Scientist: The target is a eukaryotic glucosamine 6-phosphate N-acetyltransferase: MSKRSDTYKVAVIEDLDKRQIIATATLVVELKFIRGCAKCGHIEDVVVDSTYRGLRLGLRVIEALMAAAQELGCYKVILDCSEDNVPFYEKCGLTRKEVQMVKYL

The starting minibinder is: GEKKYKLYIFPDSFIRALSKYNGMDVREFLRIVKRNPKALNAFLRLMKEYEKNPEGIEKYFKEFFKAIKKELN

Predicted starting complex, target first:
């Protein structure tokens, strides 16, 4: 089943009246060979148009990707965010766990 | 109300086609679509074609990028 070992889903919200794309987020599914090929979801590139505050668009894209991850059989979903965004993701049902380490090449 | 804001979820074949045809990541692609009415209209048509024939998504992406190549500059 290697052809489905890496799976992407992109959530997009359109403002139908203005015909504009106003929110996006991406789900990347990683197949972990250690846990008997368990699936881990990664949420990346969450963007909400700042002029659309107060409409819960961020929550909607995260919930949609969580549902997609569950349907794909992911046992967990992880992401990285700034400290300022931790409260938002906690409202989405995630918990603070670890910190990201990066080296640019 | 809620009918004003429509949520879409695009499949993994869509992302694979994006990365294959321009080296463009999803963020850059969506930025172009948001700025350009012709690109947006072509993108929405691409979605409709995918719904009719999901096996052909790679071909539709190739034709899509070819058609809007000048708009990506």
């Amino acid at each position: 089943m290697s052809k489905r070992s890496d799976t992407y889903k992109v959530a997009v919200i359109e403002d139908l009246d203005k015909r504009q794309i106003i929110a996006t987020a991406t789900l990347v599914v990683e197949l972990k060979f250690i846990r008997g090929c368990a699936k881990c979801g990664h949420i990346e590139d969450v963007v909400v148009d700042s002029t659309y505050r107060g409409l819960r668009l961020g929550l909607r894209v995260i919930e949609a990707l969580m549902a997609a991850a569950q349907e794909l059989g992911c046992y967990k979903v992880i992401l990285d965010c700034s400290e300022d965004n931790v409260p938002f993701y906690e409202k989405c049902g995630l918990t603070r766990k670890e910190v990201q380490m990066v080296k640019y090449l | 109300g809620e009918k004003k804001y429509k949520l879409y979820i695009f499949p993994d074949s869509f992302i694979r086609a994006l990365s294959k045809y321009n080296g463009m990541d999803v963020r850059e692609f969506l930025r172009i679509v948001k700025r350009n009415p012709k690109a947006l209209n072509a993108f929405l048509r691409l979605m409709k074609e995918y719904e009719k024939n999901p096996e052909g998504i790679e071909k539709y992406f190739k034709e899509f990028f070819k058609a809007i190549k000048k708009e990506l500059n």

Colleague: All structures and binding outcomes here are computed predictions, not measurements.

Scientist: Binder Lys4, in a loop, makes a backbone hydrogen bond with target Leu16 and touches Asp17. How would Lys4Arg change the interaction?

Colleague: The prediction is that it likely wouldn't, so Lys4 stays. Arginine forms salt bridges with target Asp15 and Asp17, but also approaches Lys18, whose positive charge may cancel the benefit.

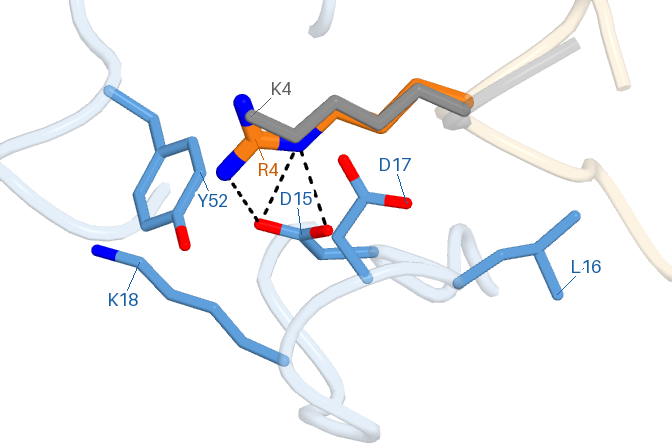
Lys4Arg near target Asp15, Asp17 and Lys18, with the old side chain gray, the new one orange and target residues blue. Throughout, dashed lines are the polar contacts of just the one model drawn; the discussion ignores those that don't recur across predictions.

Scientist: Binder Phe10, also in a loop, pairs backbones with target Val10 and rests against Val10 and Val12. Is it true that Phe10Tyr would leave binding unaffected?

Colleague: No, predicted binding drops. Tyrosine keeps the backbone bond but stops packing against target Val10. Its hydroxyl may suit this nonpolar patch poorly.

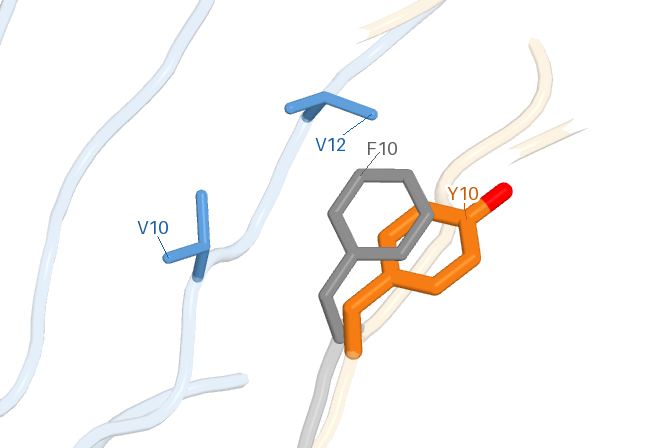
Phe10Tyr beside target Val10 and Val12.

Scientist: Pro37, in the binder's third helix, has no lasting target contact. With Pro37Met, is binding tightened or loosened?

Colleague: Tightened, by the look of the prediction, and this design becomes the parent sequence. Methionine reaches target Ile21, plausibly burying more hydrophobic surface. Binder Tyr8 also gains packing, although the second helix gives up some contacts.

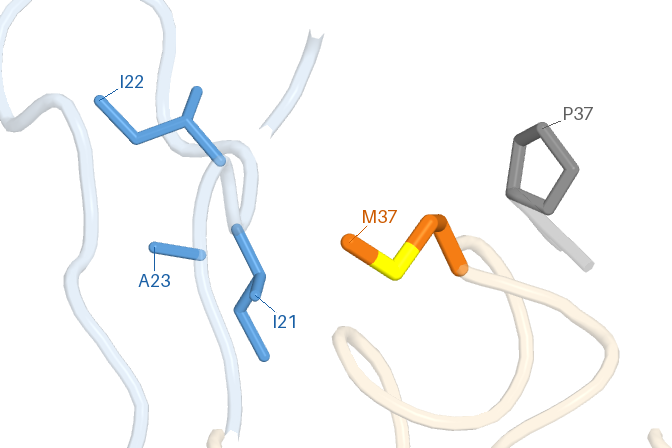
Pro37Met near target Ile21, Ile22 and Ala23, with the old binder laid onto the new pose.

Scientist: Ile9, on the binder's strand, touches target Lys9, Ala11 and Ala64. Will Ile9Gly let the binder engage more strongly?

Colleague: Yes, more strongly as modelled, so it is carried forward. Glycine only grazes target Val10 and Ala11, but binder Asp12 gains a salt bridge to target Lys9. Removing bulk may let neighbouring residues settle better.

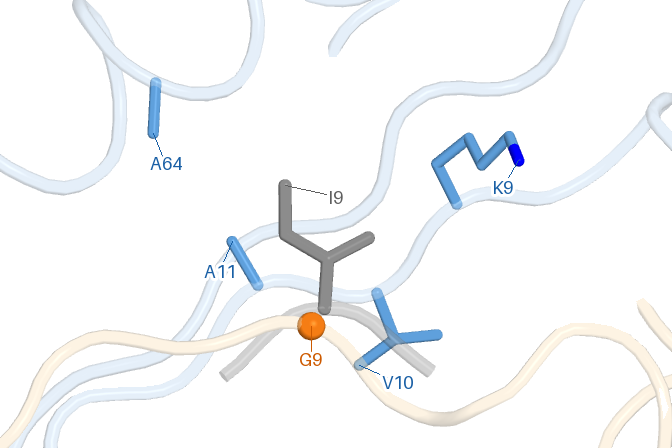
Ile9Gly among target Lys9, Val10, Ala11 and Ala64.

Scientist: Arg16, in the binder's first helix, makes no consistent target contact. Does Arg16Lys leave affinity intact?

Colleague: Yes, predicted affinity is intact, and the parent sequence stands. Lysine finds no stable partner either, which probably explains the indifference.

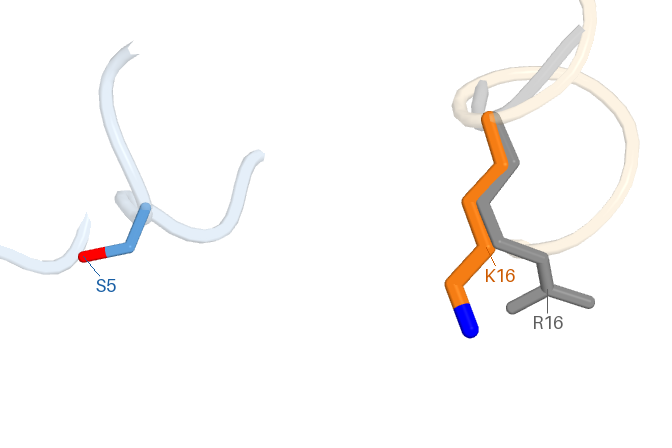
Arg16Lys with target Ser5.

Scientist: Asn41, in the binder's third helix, touches target Gln20 and hydrogen-bonds to the backbone of Ile21. Quick sanity check on Asn41Val: gain, loss, or wash?

Colleague: A large predicted loss. Valine merely brushes target Arg19, Gln20 and Ile21. Its side chain cannot hydrogen-bond, and branching at the beta carbon may sit badly in this helix.

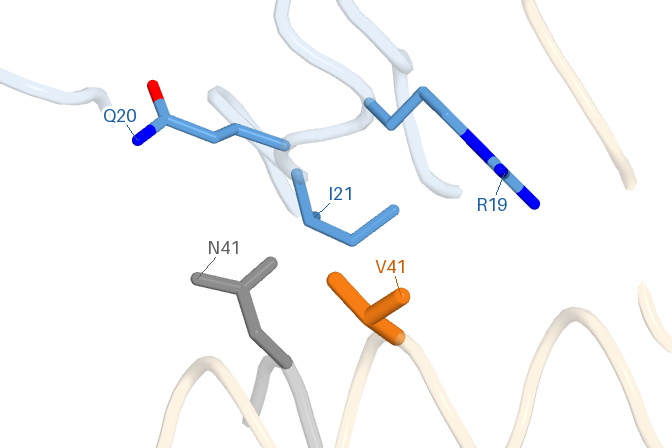
Asn41Val beside target Arg19, Gln20 and Ile21.

Scientist: Leu7, on the binder's strand, nestles against target Ile13, Arg60 and Ala64. How would Leu7Tyr change the interaction?

Colleague: It is expected to weaken it greatly. The design has no reliable bound arrangement, so I can't describe new contacts. The ring may be too large for the space between the target's strand and helix.

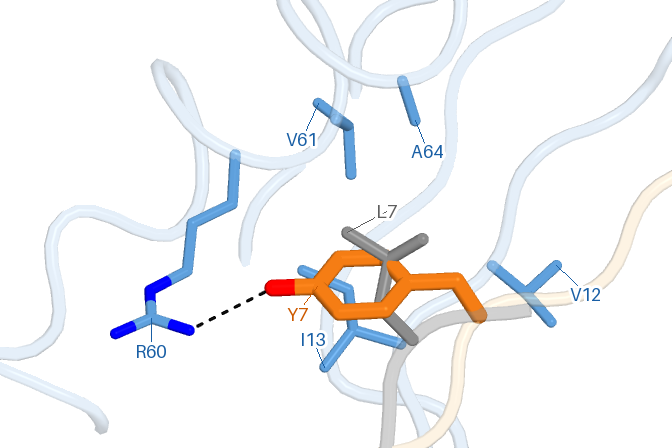
Leu7Tyr with target Ile13, Arg60, Val61 and Ala64.

Scientist: Lys34, in the binder's second helix, hydrogen-bonds to target Thr24, Thr26 and the backbone of Asp45. Would Lys34Tyr leave binding unaffected?

Colleague: No, computed binding drops sharply. Tyrosine lies against target Thr24, Asp45 and Val47, but keeps only the hydrogen bond to Thr26. A rigid ring may crowd this largely polar spot.

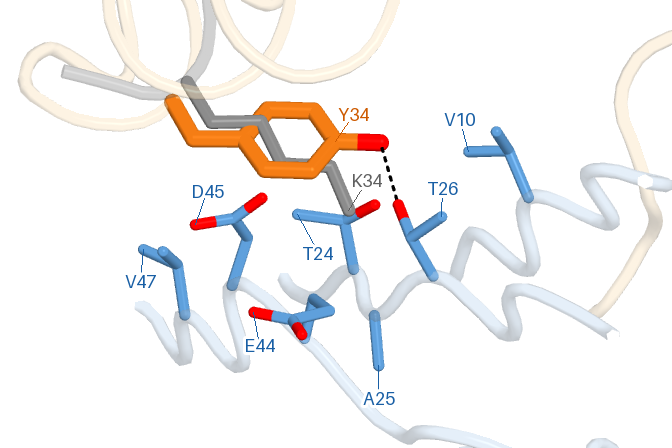
Lys34Tyr among target Thr24, Thr26, Asp45 and Val47.

Scientist: With Lys34Ser replacing that same hydrogen-bonding lysine, is binding tightened or loosened?

Colleague: Tightened, in the prediction, and serine joins the parent sequence. It touches only target Asp45, while binder Leu30 gains contact with target Tyr8. A small residue may let the helix seat better, outweighing the lost bonds.

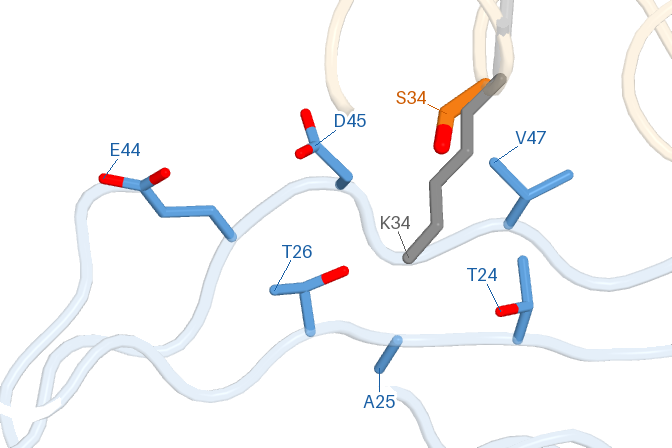
Lys34Ser near target Thr24, Thr26 and Asp45.

Scientist: Binder Asn41 still meets target Gln20 and the Ile21 backbone. Will Asn41Thr let the binder engage more strongly?

Colleague: No, far less strongly as modelled. Threonine keeps both contacts, so they don't explain it, but binder Arg27 loses its salt bridge to target Glu44. Threonine is beta-branched like valine, suggesting that shape matters here.

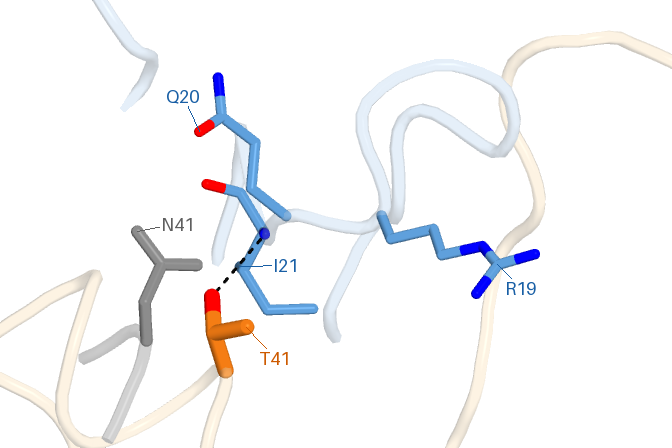
Asn41Thr beside target Arg19, Gln20 and Ile21.

Scientist: Binder Phe10 covers target Val10 and Val12. Does Phe10Leu leave affinity intact?

Colleague: No, predicted affinity drops. Leucine touches both valines and keeps the backbone bond, so the cause is unclear. Perhaps a flat ring covers them more fully.

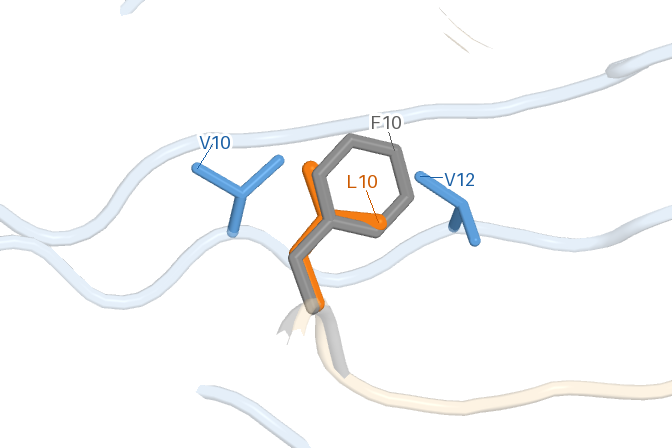
Phe10Leu against target Val10 and Val12.

Scientist: Lys6, on the binder's strand, pairs backbones with target Glu14 and leans on Leu16. Lys6Phe: gain, loss, or wash?

Colleague: A predicted loss. The binder shifts: phenylalanine pairs with target Val12, and binder Glu2 takes over from Lys4 opposite target Leu16. The strand seems to slip into a less favorable register.

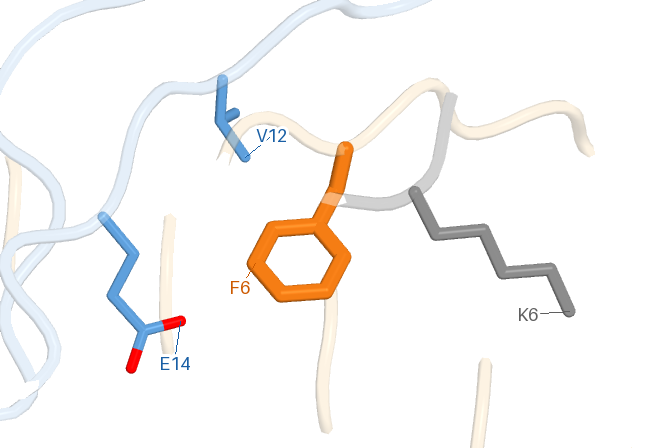
Lys6Phe near target Val12 and Glu14, with the old binder laid onto the new pose.

Scientist: Binder Met37 now only skims target Ile21 and Val47. How would Met37Phe change the interaction?

Colleague: It likely wouldn't, going by the prediction, so methionine stays. The ring contacts target Ile21, Ile22, Val47 and Asp49, while binder Arg31 leaves target Asp45. Either hydrophobic residue appears sufficient.

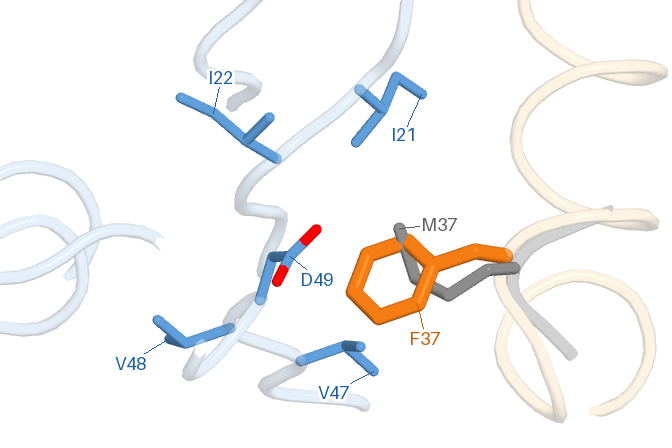
Met37Phe among target Ile21, Ile22, Val47 and Asp49.

Scientist: Arg31, in the binder's second helix, rests against target Asp45. Is it true that Arg31Lys would leave binding unaffected?

Colleague: No, modelled binding falls. Lysine keeps that contact and even adds a salt bridge there, so the contacts don't account for the result.

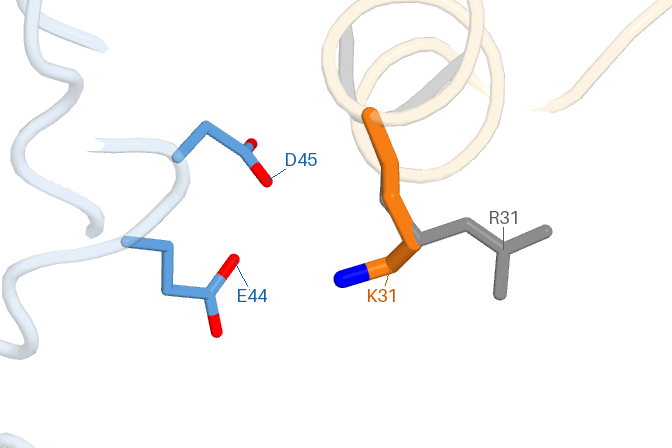
Arg31Lys beside target Glu44 and Asp45.

Scientist: On the binder's strand, Tyr8 pairs with and packs against target Val12, and hydrogen-bonds to Glu14. With Tyr8Leu, is binding tightened or loosened?

Colleague: Greatly loosened, in the prediction. Leucine retains only the backbone pairing, and binder Phe10 loses its bond to target Val10. Tyrosine's ring and hydroxyl probably help hold this stretch in place.

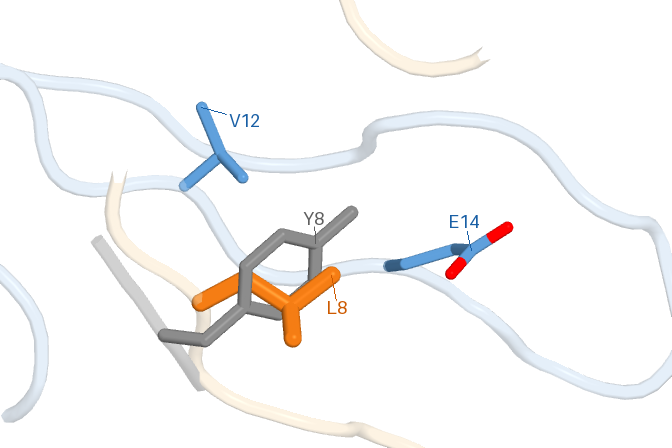
Tyr8Leu beside target Val12 and Glu14.

Scientist: In the current parent sequence, Phe10 still sits on target Val10 and Val12. Will Phe10Tyr let this binder engage more strongly?

Colleague: No, it is predicted to engage far less strongly. Packing against target Val10 disappears again, and binder Asp12 loses its salt bridge to target Lys9. The hydroxyl seems unwelcome in both backgrounds.

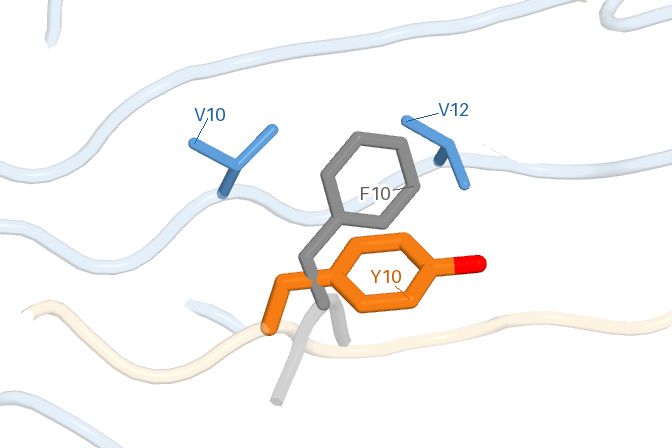
Phe10Tyr with target Val10 and Val12.

Scientist: Binder Lys6 still pairs with target Glu14 and touches Leu16. Does Lys6Ala leave affinity intact?

Colleague: No, computed affinity drops. Alanine keeps both contacts, but binder Phe10 loses its backbone bond to target Val10 and its packing against Val12. Since phenylalanine also fares worse at position 6, lysine's length or charge may help align the strand.

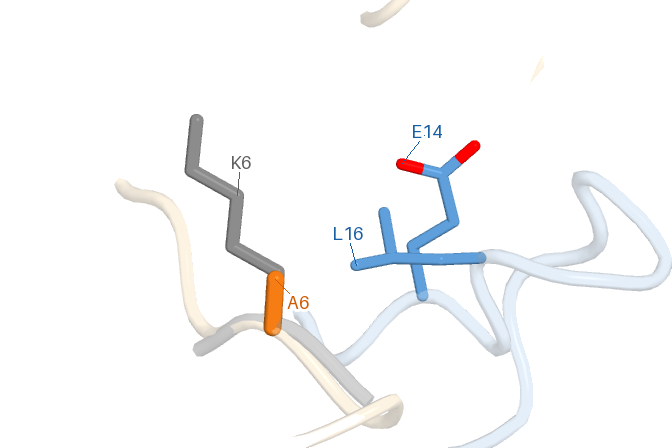
Lys6Ala near target Glu14 and Leu16.

Scientist: Which design is best overall?

Colleague: Ile9Gly + Lys34Ser + Pro37Met, with a confidently modelled interface and far better predicted binding than the start: GEKKYKLYGFPDSFIRALSKYNGMDVREFLRIVSRNMKALNAFLRLMKEYEKNPEGIEKYFKEFFKAIKKELN

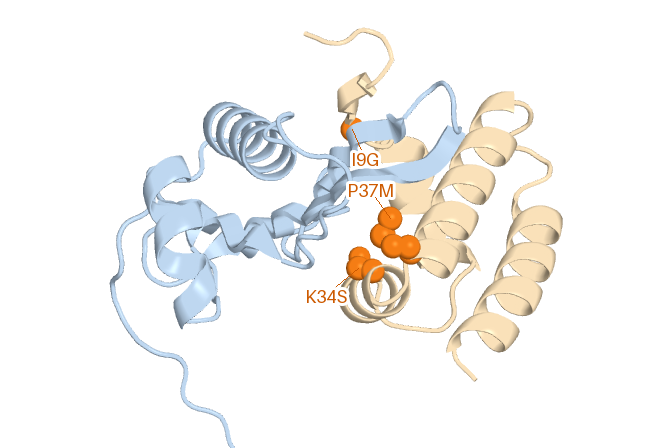
The final complex, with the target pale blue, the binder pale orange and side chains that differ from the start as orange spheres.

Scientist: What does this target want from a binder?

Colleague: The predictions favor a strand and flanking loops that pair backbones with target Val10, Val12, Glu14 and Leu16. Along that binder stretch, they favor lysine at 6, leucine at 7, tyrosine at 8 for packing and hydrogen bonding, tiny glycine at 9, and a nonpolar ring at 10.

In the binder's helices, they favor Arg31 and a small Ser34 beside target Asp45, methionine or phenylalanine at 37, and Asn41 bonding to the backbone of target Ile21.

The mutations predicted to cost most put tyrosine at 7, 10 or 34, leucine at 8, or a beta-branched residue at 41. Extra contacts alone are a poor guide: two of the three retained mutations shrink a side chain and give contacts up.